Mutating a nanobody against an HxlR-type helix-turn-helix protein

The surface covered by this nanobody lay on an HTH hxlR-type domain-containing protein from Actinomycetes. It comprised a short loop, neighboring helices and nearby strands, with acidic side chains set among hydrophobic and basic ones.

Target sequence: MRDQVDRTEQNCPTELAVEIIGGKWKLMILDHLADGIHRFGELHRALPPVTPRMLTRQLRELEDDGLVLRTAYPEVPPKVEYSLTELGRTLEPLLIGLRSWGELYRGRYAEVRAEATAVRPVS

Starting nanobody: QVQLVESGGGLVQAGGSLRLSCAASGFTSSDYHMAWFRRAPGKEREFVAAITSFLGRTYYTDSVKGRFTISRDHAKNTVSLQMNSLRPEDTAVYYCARGRRWYPGRLELEVDYWGQGTRVTVSA

Predicted structure:
């Protein structure tokens, strides 16, 4: 039975977080939704080269995990909007940290690439 | 009491610069999306620039990109608009605005509070 595997995953909070929000697309979706309300097409244009099928799956998983709210309005044609839930908004400090670290790393990128091309002395 | 008080408007020659300031009171400005709108004589109010709550991303209407910069000072609870390379067509009353619902895909803010505005006149 897989109960111990489930308990092991629950006993490692970092592993759970990666399982729920991990991957390029989910973090990028959450980052955009933290800024405001989007329709599907607006998210798709903001996230090249994600396919529509992949974006649909990512949004569904985020909705199922309680982080994204999908609101459908009874109009013709129907208007569907995506936003963060209250739980989803608790990720905002993490998203700030992620952005800050990405900017820090970008500033160091030239140094990292220069080391990769350097001839190192070997003993 | 929620208040938005704009300042920094005035008369400036084309090619010049102005810095508008919006002092927010009665709320924390970083909890809301903040924006500048403008109304030129005989025209409808139009979106100029926004800075989002929390992440502080900035958005601009096309006619001001590269010339205007919106920023937020958390310590002073103010939002500013640095306007460079001003043109006569930038002449307008500029309004500070706040809202909770922002639609970045079409540069739309559902405004729940407006400032009274500050006049900017750019002479040829």
């Amino acid at each position: 039975m897989r109960d111990q595997v489930d308990r092991t995953e629950q006993n490692c909070p970092t592993e759970l977080a990666v399982e729920i929000i991990g991957g390029k697309w989910k973090l990028m979706i959450l980052d955009h939704l933290a800024d405001g309300i989007h329709r599907f097409g607006e998210l798709h244009r903001a996230l090249p080269p994600v396919t529509p099928r992949m974006l649909t799956r990512q949004l569904r998983e985020l909705e199922d995990d309680g982080l994204v709210l999908r609101t459908a309005y009874p109009e013709v044609p129907p208007k569907v909007e995506y936003s963060l839930t209250e739980l989803g908004r608790t990720l905002e400090p993490l998203l700030i940290g992620l952005r800050s670290w990405g900017e820090l790393y970008r500033g160091r990128y030239a140094e990292v690439r220069a080391e990769a091309t350097a001839v190192r002395p070997v003993s | 009491q929620v208040q938005l008080v704009e300042s920094g408007g005035g008369l400036v020659q084309a090619g010049g610069s102005l810095r508008l300031s919006c002092a927010a009171s009665g709320f924390t400005s970083s909890d809301y999306h903040m924006a500048w709108f403008r109304r030129a004589p005989g025209k409808e109010r139009e979106f100029v620039a926004a800075i989002t709550s929390f992440l502080g991303r900035t958005y601009y209407t096309d006619s001001v990109k590269g010339r205007f910069t919106i920023s937020r000072d958390h310590a002073k609870n103010t939002v500013s608009l640095q306007m460079n390379s001003l043109r006569p067509e930038d002449t307008a009353v500029y309004y500070c605005a706040r809202g909770r619902r922002w639609y970045p895909g079409r540069l739309e803010l559902e405004v729940d509070y407006w400032g009274q505005g500050t006049r900017v006149t750019v002479s040829a």

Residue numbers run sequentially along each chain and follow no antibody scheme. All structures and outcomes here came from computation, and none was measured in a laboratory.

In the starting model, the binder's CDR2 lay against target D31, A34, D35 and the helix bearing I96, while CDR3 covered the target loop around I37 and reached E42 and E81. Each mutation was made on the best design so far, called the baseline.

Round 1 was W102K in CDR3, where the tryptophan's backbone hydrogen-bonded to that of target I37. The predicted verdict was strongly detrimental. The variant could not be placed reliably. Lysine has the same backbone groups, so the indole may have helped hold the loop in shape.

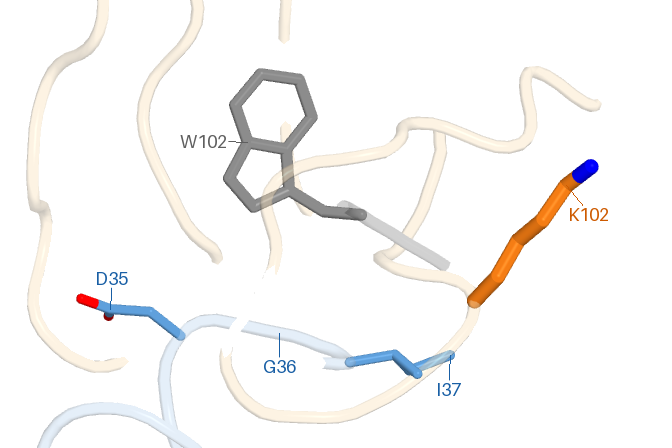
W102K laid onto the earlier pose, with the old side chain gray, the new one orange, and target D35, G36 and I37 blue. Throughout, dashed lines are the polar contacts of just the one model drawn; some don't hold up in repeat predictions, and the text doesn't count them.

Round 2 made G105A at a CDR3 glycine that only grazed target E42. With this mutation, binding was predicted to go up, and G105A entered the baseline. The new methyl group rested against E42, probably filling a small gap and perhaps stiffening the loop.

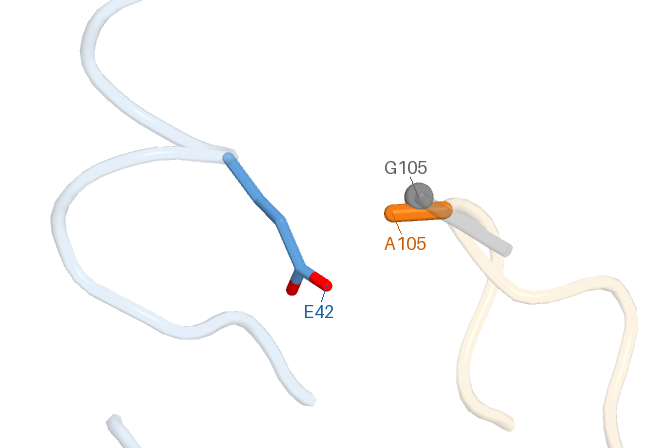
G105A beside target E42.

Round 3, Y103N, replaced a CDR3 ring lying against target I37 and E81. This binder was predicted to bind far more weakly than the baseline. No dependable arrangement emerged, suggesting that a short amide could not replace the ring's broad surface.

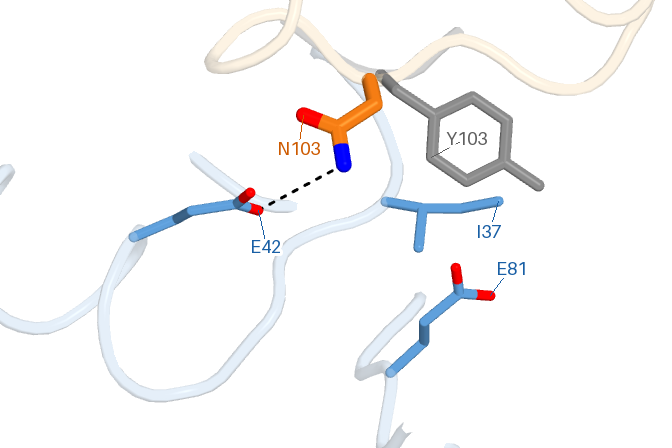
Y103N with target I37, E42 and E81.

Round 4 changed the same tyrosine over I37 and E81 with Y103D. The computed effect was severely harmful. The aspartate sat near target E42 and E81, and binder R100 came close to target R89. Charge repulsion probably accompanied the loss of ring packing.

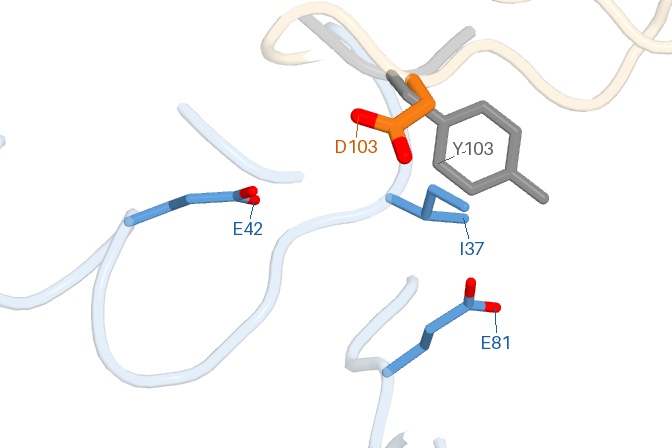
Y103D with target I37, E42 and E81.

Round 5 tried T52K in CDR2, where the baseline's threonine only brushed target D35. Binding was expected to go down. Yet the lysine lay against D35 and hydrogen-bonded to the backbone of target A34 and D35, so the contacts did not explain the decline.

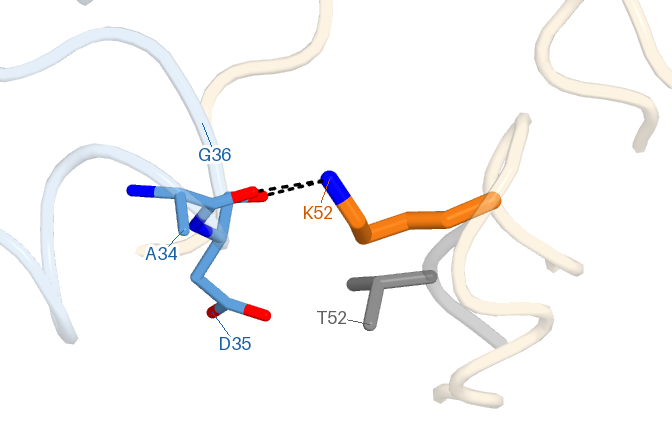
T52K with target A34, D35 and G36.

Round 6, R101W, replaced a CDR3 arginine that leaned on target I37 and hydrogen-bonded to Y73. Modelled binding was much weaker than the baseline's, and the complex became uncertain. A rigid indole may have fitted poorly where a flexible, positive side chain had lain near acidic target E81.

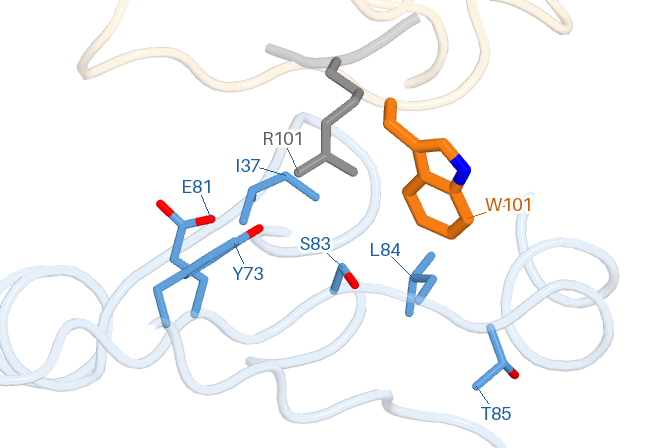
R101W with target residues including I37, Y73 and E81.

Round 7 made L55I at a CDR2 leucine touching target I96. The change was predicted to be inconsequential, and leucine stayed. Isoleucine kept the I96 contact and also reached target E92, apparently an even trade between similar hydrophobic side chains.

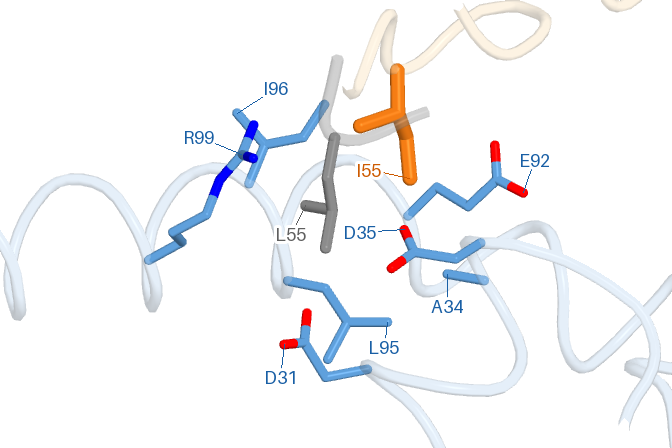
L55I with target residues including A34, E92 and I96.

Round 8, F54L, altered the neighboring phenylalanine, which rested on target E92 and I96. Binding was expected to stay about flat, and the mutation was not kept. Leucine met target A34 and E92, which suggested that the aromatic ring was dispensable.

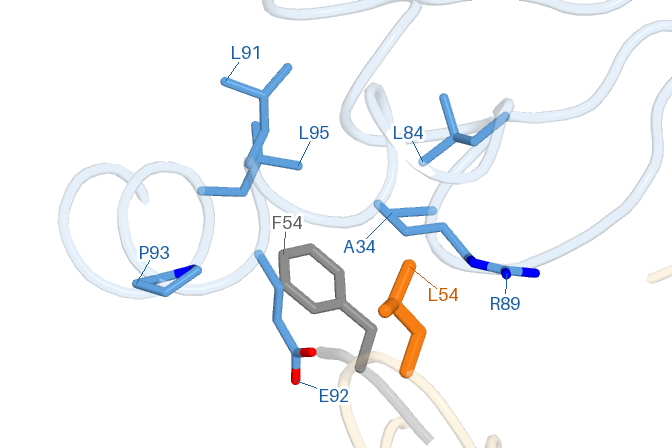
F54L with target residues including A34, R89 and E92.

Round 9 was R106F in CDR3. The arginine formed a salt bridge with target E42 but also sat near positively charged target R39. The variant was predicted to bind far less well than the baseline and had no trustworthy placement. A nonpolar ring probably suited this charged patch poorly.

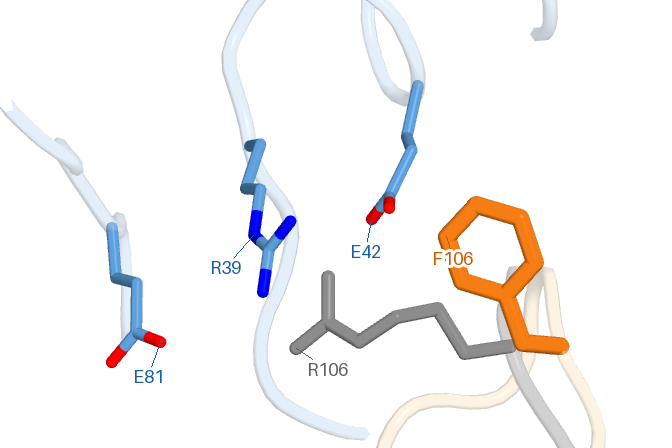
R106F with target R39, E42 and E81.

Round 10 returned to the leucine on target I96 with L55T. The computed verdict was beneficial, making the baseline L55T+G105A. Threonine nestled against target A34 and hydrogen-bonded to D35, so a small side chain with a hydroxyl seemed to suit this partly polar spot.

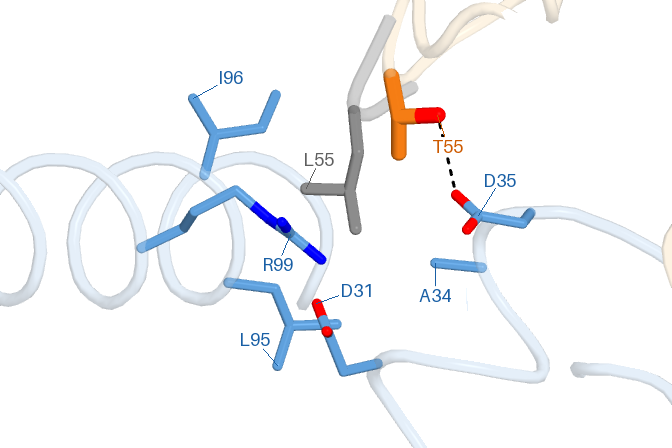
L55T with target residues including A34, D35 and I96.

Round 11, T55H, replaced that threonine at target A34 and D35. Binding was predicted to fall sharply. Histidine hydrogen-bonded to target D31 and pressed against D31, L95 and R99, while binder F54 picked up A34. However, binder Y59 lost its hydrogen bond to target D35, and binder R106 its salt bridge to E42. The ring may have shifted the whole nanobody.

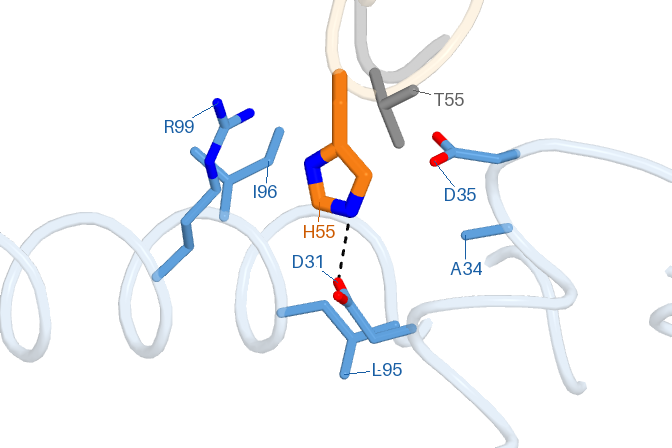
T55H with target residues including D31, D35, L95 and R99.

Round 12, F54G, removed a side chain that by then lay on target R89 and E92. This binder was modelled as binding more strongly, and the baseline became F54G+L55T+G105A. Glycine scarcely reached target E92 and I96, but binder T55 gained contact with I96. Removing the bulk, which leucine had largely preserved, perhaps let CDR2 settle closer.

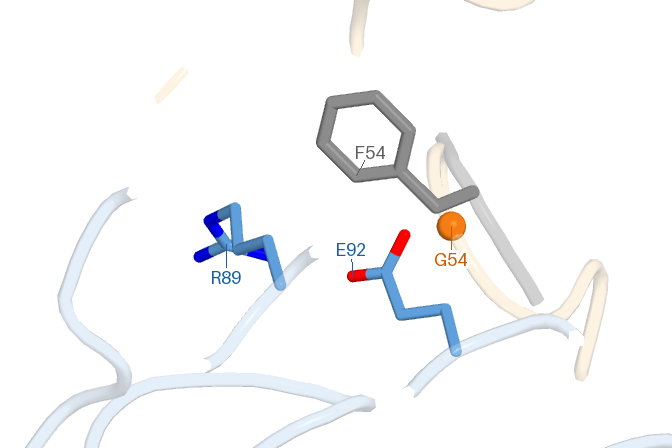
F54G with target R89 and E92.

Round 13 made E108K at a CDR3 glutamate with no lasting hold on the target. The predicted effect was negligible, and glutamate was retained. Lysine found no regular partner either, which probably explained why the charge reversal was tolerated.

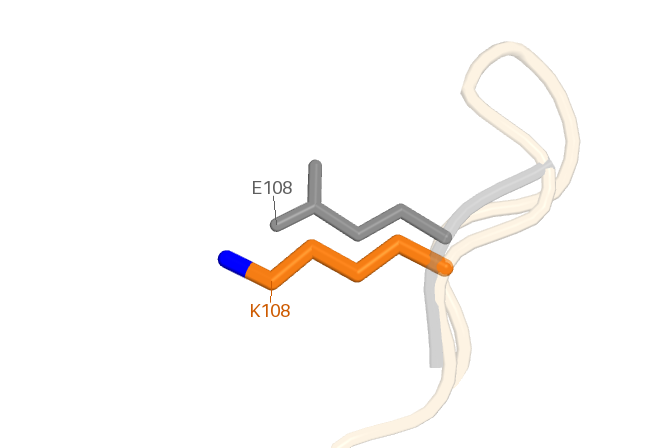
E108K, with no target residue near enough to be drawn.

Round 14 was R57S in CDR2. The arginine formed salt bridges with target D31 and D35 and lay against both D35 and the like-charged R99. With serine there, binding was expected to drop steeply. The binder's position became unreliable, suggesting that the salt bridges had outweighed any repulsion from R99.

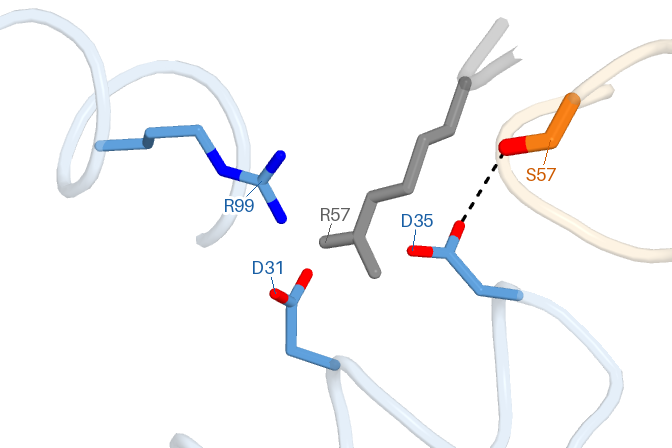
R57S with target D31, D35 and R99.

Round 15, R57E, reversed the charge of that same partner of target D31 and D35. Predicted binding was far weaker than the baseline's, again without a convincing complex. Glutamate could in principle pair with target R99, but the acidic pair probably repelled it.

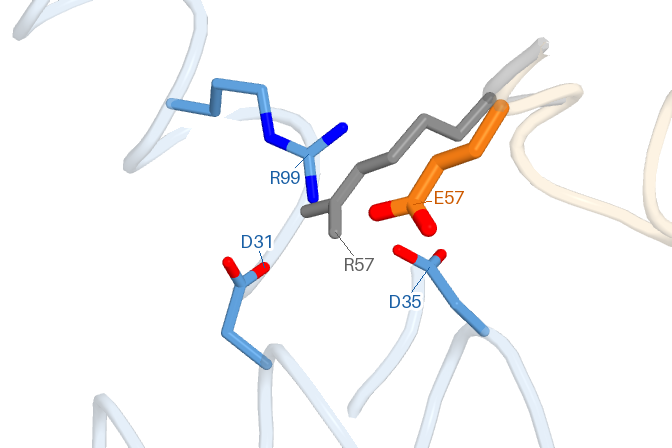
R57E laid onto the earlier pose, with target D31, D35 and R99.

Round 16 tried T52Y at the threonine lightly touching target D35. The computed verdict was highly detrimental, and no clear binding geometry emerged. Since lysine had also fared poorly here, the position may have had little room for a large side chain.

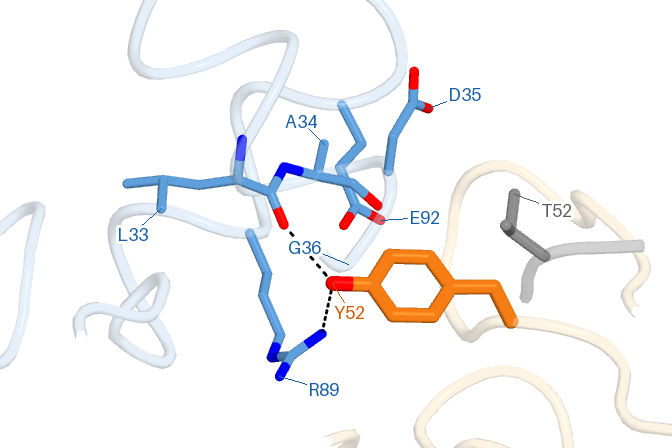
T52Y with target residues including A34, D35 and G36.

Round 17, R106K, replaced the arginine paired with target E42 and close to R39. Binding was predicted to hold roughly level, so arginine remained. Lysine only skimmed E42, binder Y103 gained a hydrogen bond to target E81, and binder T55 lost its bond to D35. Set beside R106F, this suggested that a flexible, positive side chain mattered more than the salt bridge itself.

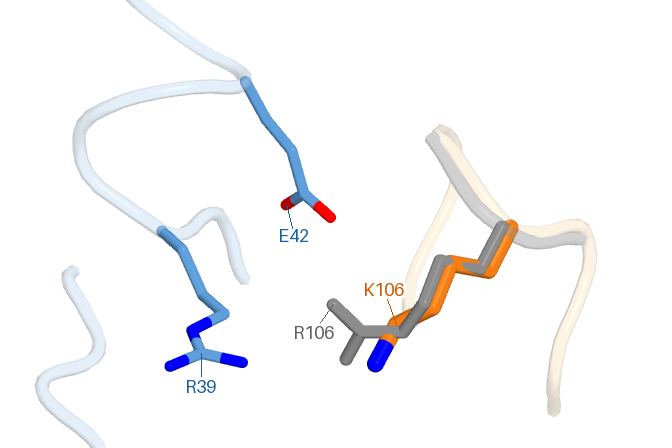
R106K with target R39 and E42.

The best design overall was F54G+L55T+G105A. It was predicted to bind far better than the starting nanobody, and its interface was modelled with confidence.

Final nanobody: QVQLVESGGGLVQAGGSLRLSCAASGFTSSDYHMAWFRRAPGKEREFVAAITSGTGRTYYTDSVKGRFTISRDHAKNTVSLQMNSLRPEDTAVYYCARGRRWYPARLELEVDYWGQGTRVTVSA

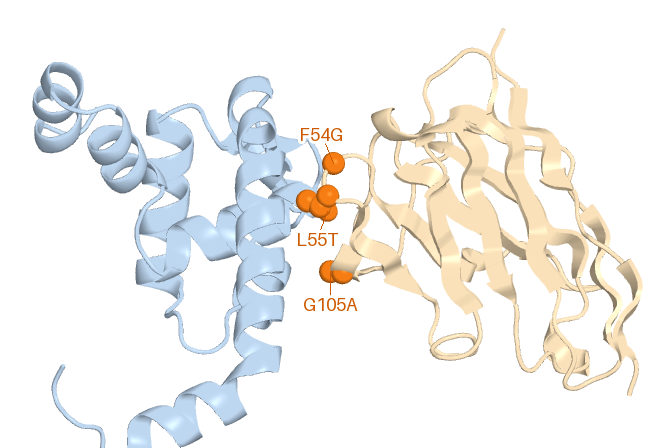
The final complex, with the target pale blue, the binder pale orange, and the side chains that differ from the start as orange spheres.

Taken together, the predictions favored a binder that answered the target's acidic residues while covering the loop around I37. In CDR2 this meant arginine at 57 for target D31 and D35, with threonine at 55 and the unvaried Y59 adding hydrogen bonds to D35. Compact residues did best nearby, namely threonine at 52 and glycine at 54.

In CDR3 the predictions favored arginine at 101 for target I37, Y73 and E81, tryptophan at 102 where the backbones paired, and tyrosine at 103 over I37. The unvaried P104 covered target D35, G36 and H38, while alanine at 105 and either arginine or lysine at 106 suited target E42. They argued against large residues at binder position 52, histidine at 55, acids at 57 or 103, and aromatic rings at 101 or 106, as well as against giving up the positive charge at 57 or the rings at 102 and 103.